Engineer: The target is a bacterial Dabb family protein, with this sequence: MVKHIVMFKLAEKNQENLSQAMAALNSLRGNIETLKSLELGTDFLSSERSYDIVLSALFEDREGLKIYASHKNHLPVVEKMRSLCSSSIVVDYETE

The starting design is an 89-residue minibinder: MSSDEDKKKIIDLYDDVLDEVEDEAKKNPGLMKGGSSPEEAVGIALAIVADAAMNGKSLDEVQKPLELAAKTQDNMLFKLFVEKWKKKS

Structure prediction before any mutation:
């Protein structure tokens, strides 16, 4: 399995922008066959260390992640997140 | 059963370990050589810790994801974070 974690920081932290970001990220569900699971979080309590949204995705292997990254249903979400966020961090690692 | 207490314990330990890593980096700038930025280490550690907290993991369940990530990350400050996490968890 491959775990793909992305943390997003909103350029402007307000409820409207958070709702738009979450809607975009939730649109990934059921639209990309290699995406085995998707979990989203916004309420980890001590994120004064500067991130607003955590995305956690699971893939069978690195090929599945590569297909996801270039998928036609993923690209609009990437573009939307770029418009809403000032930064992001990506961590990928192999898991059992 | 993960509670808000488990999430708080995970985040509190993250902050504690990170402070120790930052202090050690000040004493040994060689830990930042080879592209091992503190910002990158903070981000990697936070991503894994936040993922564990979001998924209702207990404190004991955070160690293995950290160790797995350390196998593929070249950041020495992150590897130090994992070592210190192990000692304090």
């Amino acid at each position: 399995m491959v775990k793909h974690i992305v943390m997003f920081k909103l350029a402007e932290k307000n409820q409207e922008n958070l709702s738009q970001a979450m809607a975009a990220l939730n649109s990934l569900r059921g639209n990309i066959e290699t995406l085995k699971s998707l979990e989203l979080g916004t309420d980890f309590l001590s994120s004064e260390r500067s991130y607003d949204i955590v995305l956690s995705a699971l893939f069978e292997d690195r090929e599945g992640l590569k297909i996801y990254a270039s998928h036609k249903n993923h690209l609009p979400v990437v573009e939307k997140m770029r418009s809403l966020c000032s930064s992001s961090i990506v961590v990928d690692y192999e898991t059992e | 059963m993960s509670s808000d207490e488990d999430k708080k314990k995970i985040i509190d330990l993250y902050d504690d370990v990170l402070d120790e890593v930052e202090d050690e980096a000040k004493k040994n700038p060689g830990l930042m050589k080879g592209g091992s930025s503190p910002e990158e280490a903070v981000g990697i550690a936070l991503a894994i810790v936040a993922d564990a907290a979001m998924n209702g993991k207990s404190l004991d369940e955070v160690q293995k994801p950290l160790e797995l990530a350390a196998k593929t990350q070249d950041n020495m400050l992150f590897k130090l974070f994992v070592e210190k996490w192990k000692k304090k968890s």

How does it sit on the target?

Analyst: All the structures and outcomes here are computed, not measured in a laboratory. Binder helix 2 lies across the target's strands, covering target Ile5, Met7, Val54 and Val91, with binder Asp51 salt-bridged to target Lys3. In helix 1, binder Tyr14, Asp15, Leu18, Asp19 and Glu22 surround target Arg49, a loop residue. Helix 3 reaches target Tyr93, Thr95 and Glu96.

Engineer: Each step alters the working design, meaning the best binder so far. Binder Ile11, in helix 1, has no steady target contact. Is binding gained or reduced with Ile11Leu?

Analyst: Neither; predicted binding is about the same, so the substitution is not kept. The leucine rests against target Leu45, but that contact seems to add little.

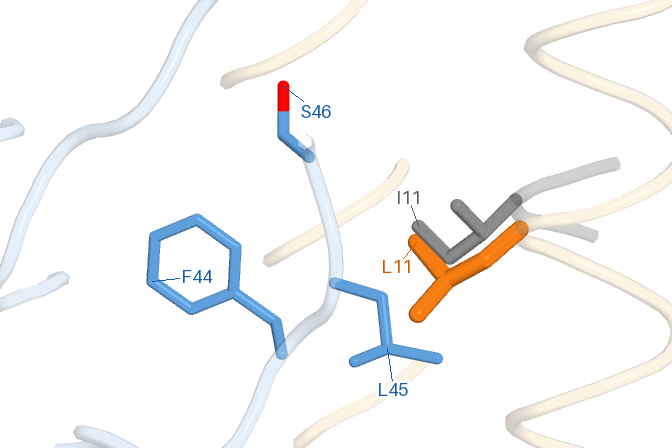
Ile11Leu is shown with the old side chain in gray, the new one in orange, and target Phe44, Leu45 and Ser46 in blue. Here and below, any dashes link polar atoms that lie close in one sampled model; the discussion ignores those that don't recur across predictions.

Engineer: Binder Leu18 touches target Arg49, binder Ala47 sits on target Ile5, Met7 and Val91, and binder Pro65 grazes target Tyr93. What consequence do Leu18Lys, Ala47Ile and Pro65Ala have together?

Analyst: Predicted binding becomes far weaker, and no reliable pose emerges. Isoleucine may crowd the strands and lysine may repel target Arg49, but the effects can't be separated.

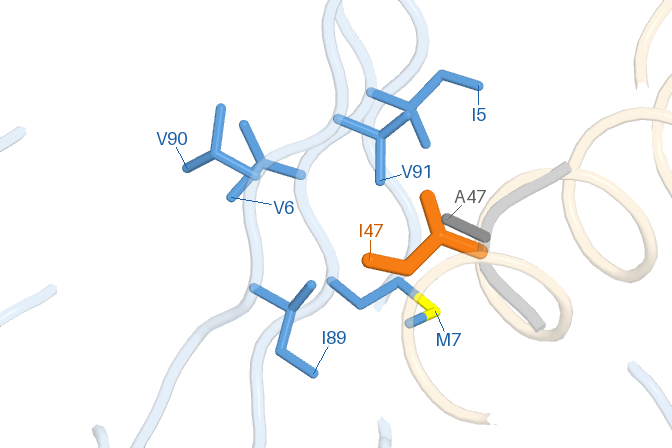
Ala47Ile is laid onto the earlier pose, with target Ile5, Met7 and Val91.

Engineer: Binder Leu46, in helix 2, leans on target Met7. What is the expected affinity change for Leu46Phe?

Analyst: A decrease. Phenylalanine still meets target Met7 and also reaches target Phe44, so the contacts don't explain the loss. Perhaps the rigid ring fits less comfortably.

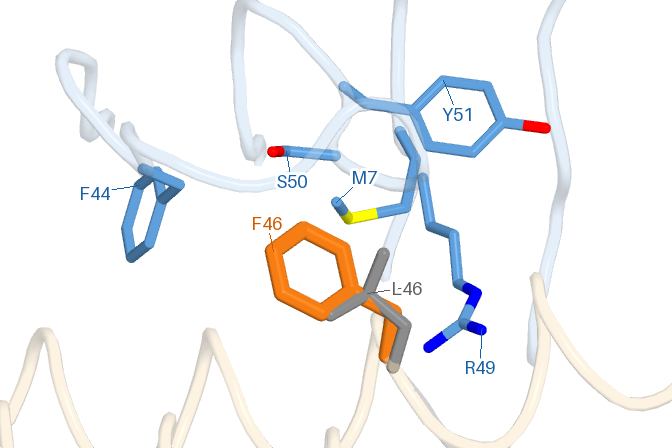
Leu46Phe is shown with target Met7, Phe44 and Arg49.

Engineer: Binder Asp15 forms a salt bridge with target Arg49. Is Asp15Leu better, worse or the same as the working design?

Analyst: Far worse in the predictions, which can't place the binder with confidence. Leucine cannot pair with arginine's charge, and the neighboring acids apparently don't compensate.

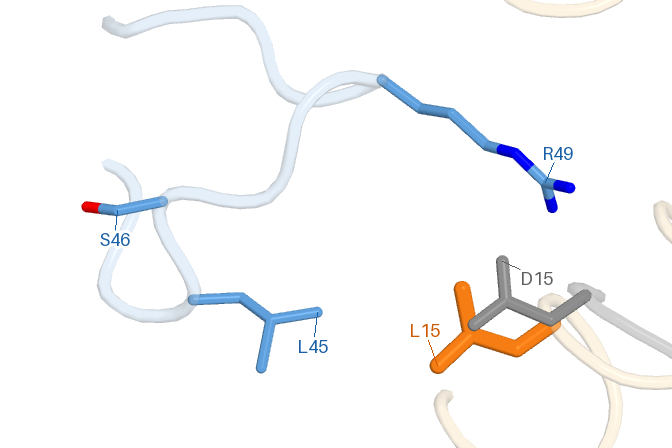
Asp15Leu appears beside target Leu45, Ser46 and Arg49.

Engineer: Binder Pro65, in helix 3, only brushes target Tyr93. Is binding gained or reduced with Pro65Ile?

Analyst: Predicted binding is reduced. Isoleucine packs against target Tyr93, but binder Leu68 and Ala69 lose that ring, and binder Asp15 loses its bridge to target Arg49. The added bulk may shift the whole binder.

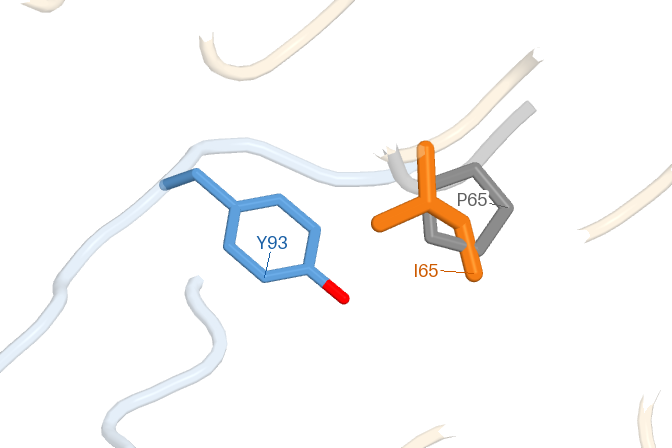
Pro65Ile is shown with target Tyr93.

Engineer: Binder Asp51 pairs with target Lys3, touches target Ile5 and hydrogen-bonds to target Ser56. What consequence does Asp51Asn have for binding?

Analyst: Modelled binding becomes far weaker, with no dependable pose. Asparagine is nearly the same size but neutral, which suggests that the negative charge facing target Lys3 matters.

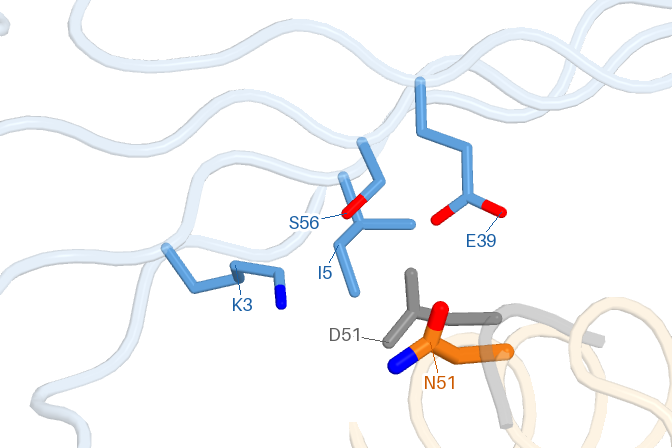
Asp51Asn appears among target Lys3, Ile5, Glu39 and Ser56.

Engineer: Binder Lys64, in helix 3, makes a salt bridge to target Glu96. What is the expected affinity change for Lys64Tyr?

Analyst: A large decrease, and the binder's placement becomes uncertain. The likely cause is losing the positive charge that complements the target's acidic chain end.

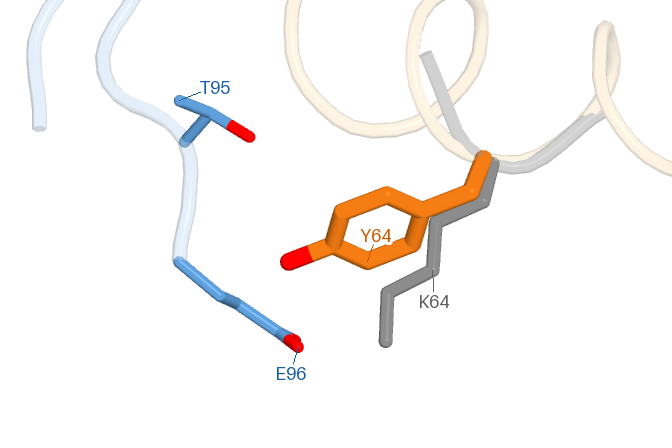
Lys64Tyr is overlaid on the earlier pose, with target Thr95 and Glu96.

Engineer: In helix 2, binder Ala53 has no stable target contact, and binder Asn55 just reaches target Glu39 and Ser56. Is Ala53Leu with Asn55Arg better, worse or the same?

Analyst: Better, by prediction, and both enter the working design. The leucine lightly touches target Phe44 and Leu45, while the arginine hydrogen-bonds to target Ser56 despite lying near the like charge of target Lys3. Either substitution could supply the gain.

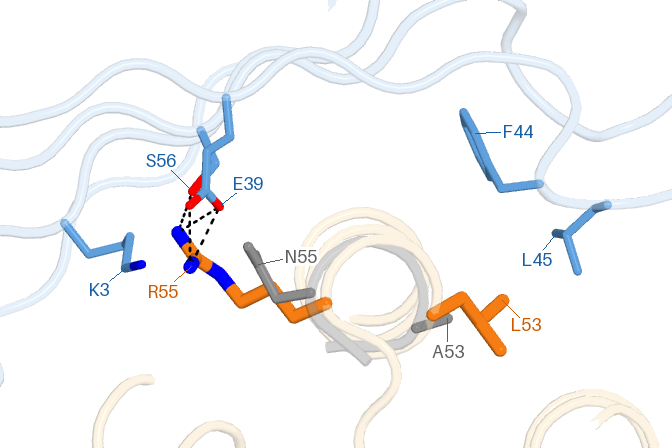
Asn55Arg and Ala53Leu are shown with target Lys3, Glu39, Phe44, Leu45 and Ser56.

Engineer: Binder Leu46 now contacts target Met7 and Leu45, and binder Arg55 bonds to target Ser56. Is binding gained or reduced with Leu46Asp plus Arg55His?

Analyst: Predicted binding is greatly reduced, leaving no trustworthy pose. Burying a charge against nonpolar side chains is usually costly, and histidine may fall short of the serine. Both could contribute.

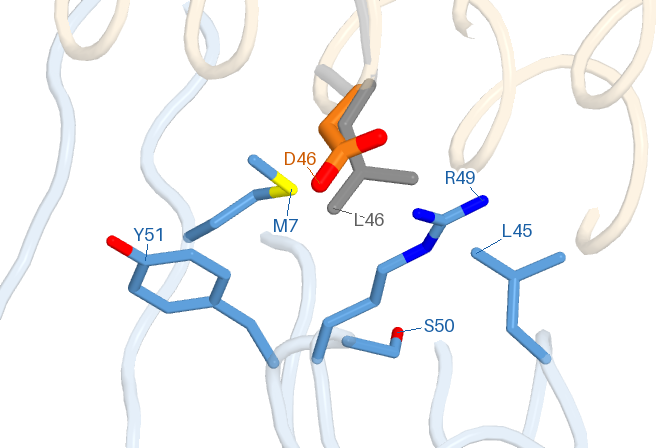
Leu46Asp is laid onto the earlier pose, with target Met7, Leu45 and Arg49.

Engineer: Binder Ile11 now touches target Leu45. In helix 2, binder Ile44 rests on target Val91, and binder Val49 has no steady target partner. What consequence do Ile11Leu, Ile44Lys and Val49Ile have?

Analyst: Predicted binding becomes stronger, and all three are carried forward. Binder Leu11 grazes target Leu45 and Arg49, binder Lys44 stays on target Val91, and binder Ile49 makes no lasting contact. Elsewhere, binder Lys7 gains a hydrogen bond to the backbone of target Phe44, and binder Ile48 meets target Tyr93. The binder may settle differently, though no single substitution can take the credit.

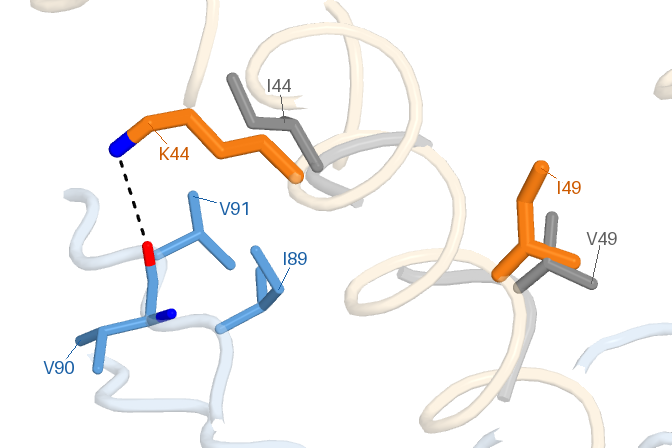
Ile44Lys and Val49Ile are shown with target Ile89, Val90 and Val91.

Engineer: In this working design, binder Leu18 has no steady hold on the target. What is the expected affinity change for Leu18Ala?

Analyst: An increase, so it joins the working design. Alanine packs against target Arg49, as does binder Tyr14, and binder Asp19 and Glu22 regain their salt bridges to it. The smaller side chain probably lets the arginine settle against helix 1.

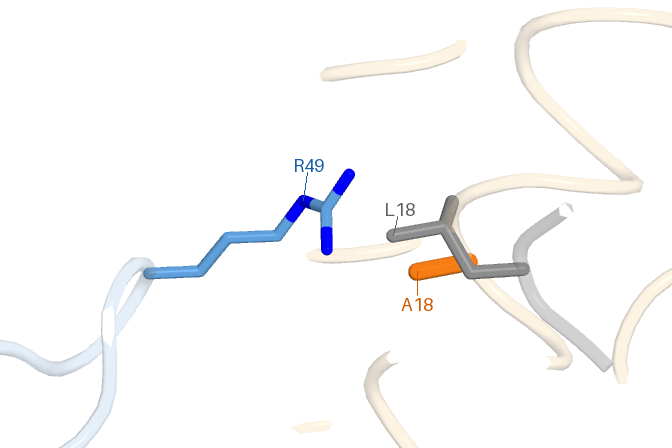
Leu18Ala appears beside target Arg49.

Engineer: Binder Lys44 lies along target Ile89, Val90 and Val91, while binder Asp51 engages target Lys3, Ile5 and Ser56. Is Lys44Ala with Asp51Thr better, worse or the same?

Analyst: Worse, as modelled. Alanine retains only target Val91. Threonine skims target Ile5, Val54 and Ser56 without a salt bridge, and binder Arg55 loses its bond to target Ser56, although binder Met54 picks up target Gly41. Losing the charge is a plausible cause, as with Asp51Asn, but it isn't isolated here.

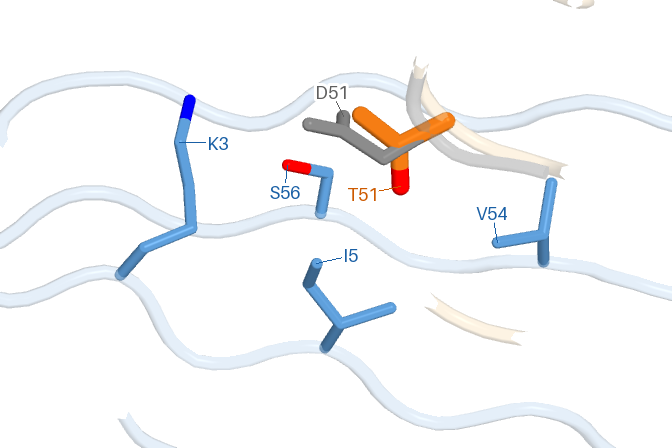
Asp51Thr is shown with target Lys3, Ile5, Val54 and Ser56.

Engineer: Binder Arg55, still near target Lys3, now bridges to target Glu39 and bonds to target Ser56. Binder Pro65 grazes target Tyr93. Is binding gained or reduced with Arg55Tyr plus Pro65Val?

Analyst: Computed binding is sharply reduced, and the pose is unresolved. Tyrosine gives up the charge pairing, while branched valine may disturb helix 3, as isoleucine seems to.

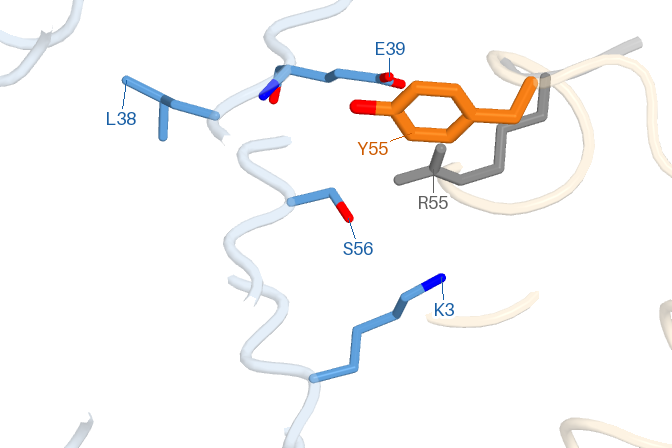
Arg55Tyr is overlaid on the earlier pose, with target Lys3, Glu39 and Ser56.

Engineer: Binder Leu68, in helix 3, sits against target Tyr93. What consequence does Leu68Tyr have?

Analyst: Essentially none is predicted, so leucine stays. Tyrosine meets the same target ring, suggesting that either side chain covers it adequately.

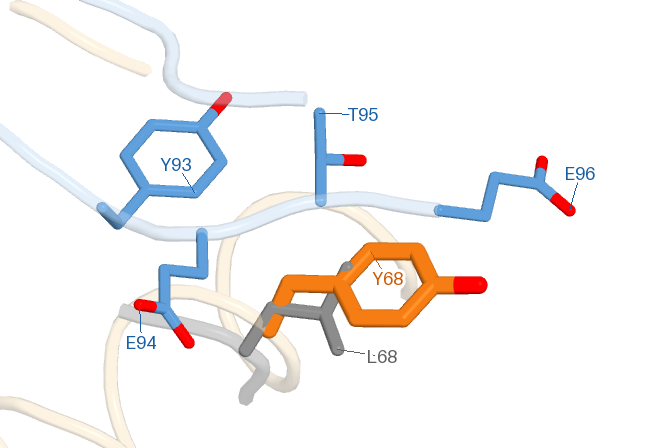
Leu68Tyr appears with target Tyr93, Glu94, Thr95 and Glu96.

Engineer: Binder Lys44 spans target Ile89, Val90 and Val91. What is the expected affinity change for Lys44Ile?

Analyst: None to speak of, and lysine stays. Isoleucine touches only target Val91, and binder Ile48 loses target Tyr93. This reversal suggests that lysine isn't essential to the earlier three-substitution gain.

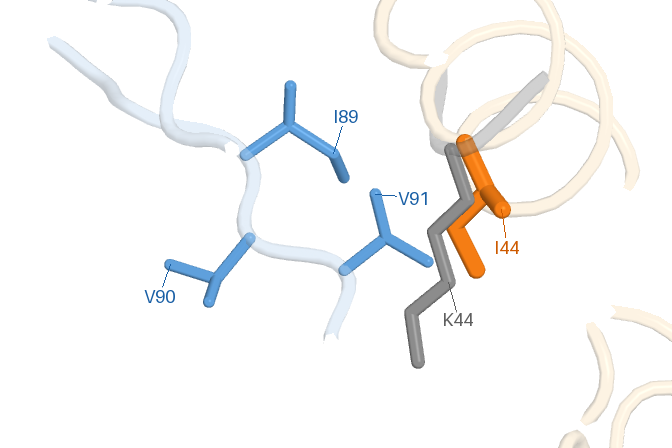
Lys44Ile is shown with target Ile89, Val90 and Val91.

Engineer: Along helix 2, binder Glu40 brushes target Ile89, binder Leu46 contacts target Met7 and Arg49, and binder Ala47 contacts target Ile5 and Met7. Is the variant with Glu40Phe, Leu46Arg and Ala47Phe better, worse or the same?

Analyst: Far worse by prediction, with no convincing placement. A ring replacing the alanine could lift the helix off the strands, and the new arginine could repel target Arg49. Each substitution's share is unknown.

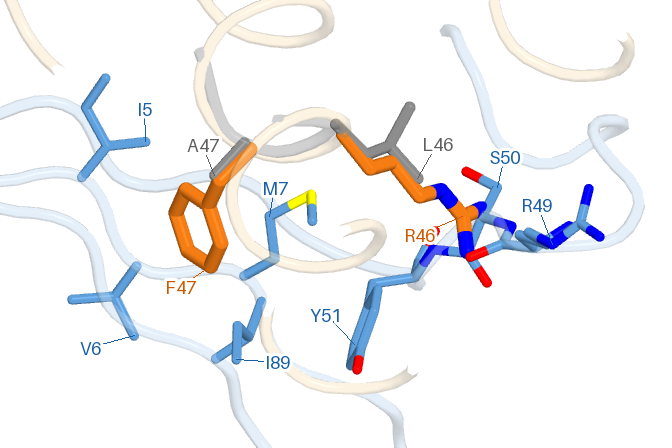
Leu46Arg and Ala47Phe are laid onto the earlier pose, with target Ile5, Met7, Arg49 and Ile89.

Engineer: Binder Lys7, in helix 1, skims target Asp43 and Phe44. Binder Ala50 sits on target Phe44 and Val54, and binder Ala69 on target Tyr93. Is binding gained or reduced with Lys7Arg, Ala50Thr and Ala69Arg?

Analyst: Predicted binding is greatly reduced. Binder Arg7 grazes target Leu45, binder Thr50 adds target Met7, and binder Arg69 adds target Val91 and a hydrogen bond to the backbone of target Asp92. Binder Gln73 loses its own bond to that backbone, and binder Lys44 loses target Val90. These contacts don't readily explain so large a drop, though crowding where the alanines sat is possible.

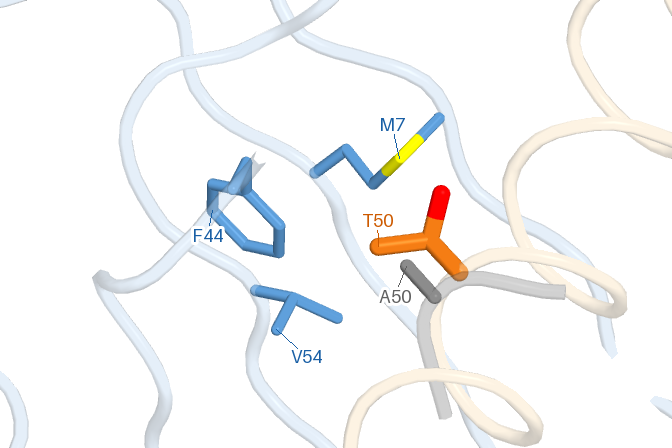
Ala50Thr appears among target Met7, Phe44 and Val54.

Engineer: Binder Met54, in helix 2, covers target Glu39, Leu40 and Val54. Binder Lys7 brushes target Asp43 and Phe44, and binder Leu68 meets target Tyr93. What consequence do Lys7Thr, Met54Arg and Leu68Ala have?

Analyst: Modelled binding becomes far weaker, and no pose is reliable. Arginine may bring charge into a snug packing site, while alanine may leave target Tyr93 less covered.

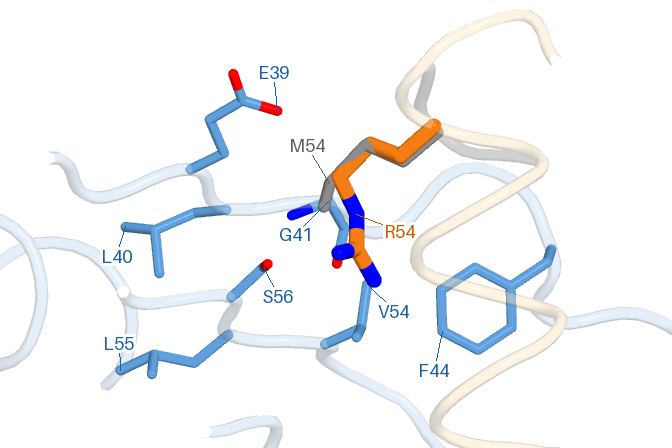
Met54Arg is overlaid on the earlier pose, with target Glu39, Leu40, Gly41 and Val54.

Engineer: Binder Tyr14 lies against target Arg49, and binder Pro65 just reaches target Tyr93. What is the expected affinity change for Tyr14Gln with Pro65Arg?

Analyst: A decrease. Glutamine holds no steady contact, and the new arginine lands near positively charged target Lys3. Binder Leu68 gains target Thr95, but binder Lys44 loses target Ile89 and Val90, and binder Leu46 loses target Met7. Lost packing and repulsion may both count.

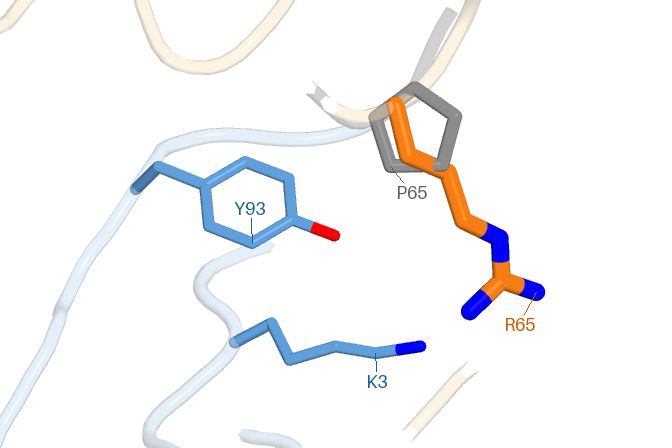
Pro65Arg is shown with target Lys3 and Tyr93.

Engineer: Which design is best overall?

Analyst: The one carrying Ile11Leu, Leu18Ala, Ile44Lys, Val49Ile, Ala53Leu and Asn55Arg. It is predicted to bind far better than the start, with a confidently modelled interface. Its sequence is: MSSDEDKKKILDLYDDVADEVEDEAKKNPGLMKGGSSPEEAVGKALAIIADALMRGKSLDEVQKPLELAAKTQDNMLFKLFVEKWKKKS

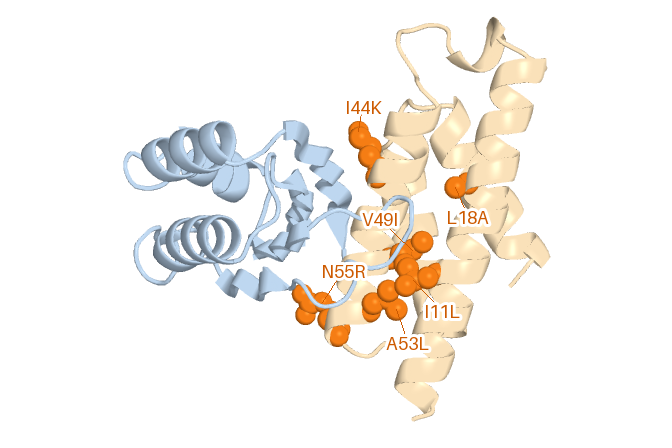
The whole final complex shows the target in pale blue, the binder in pale orange, and side chains that differ from the start as orange spheres.

Engineer: What does this target want from a binder?

Analyst: The predictions favor close nonpolar packing bordered by matching charges. On binder helix 1, that means acidic Asp15, Asp19 and Glu22, aromatic Tyr14 and a small Ala18, all cradling target Arg49.

On helix 2, they favor small binder Ala47 and Ala50, flanked by nonpolar Leu46 and Met54, although the evidence for the alanines and methionine comes only from combined substitutions. Binder Asp51 supplies the negative charge for target Lys3, and binder Arg55 reaches target Glu39 and Ser56. Binder position 44 accepts lysine or isoleucine against target Val91.

On helix 3, they favor keeping binder Lys64, even though its starting salt bridge is absent from the final interface, along with Pro65. Binder Ala69 and either leucine or tyrosine at position 68 cover target Tyr93.

The predictions argue against neutralizing binder Asp15 or Asp51, replacing Pro65, putting a ring or charge at position 46, and enlarging the alanines that face the target. An added contact is no guarantee of better predicted binding, and a smaller side chain can help when it makes room for its neighbors to engage.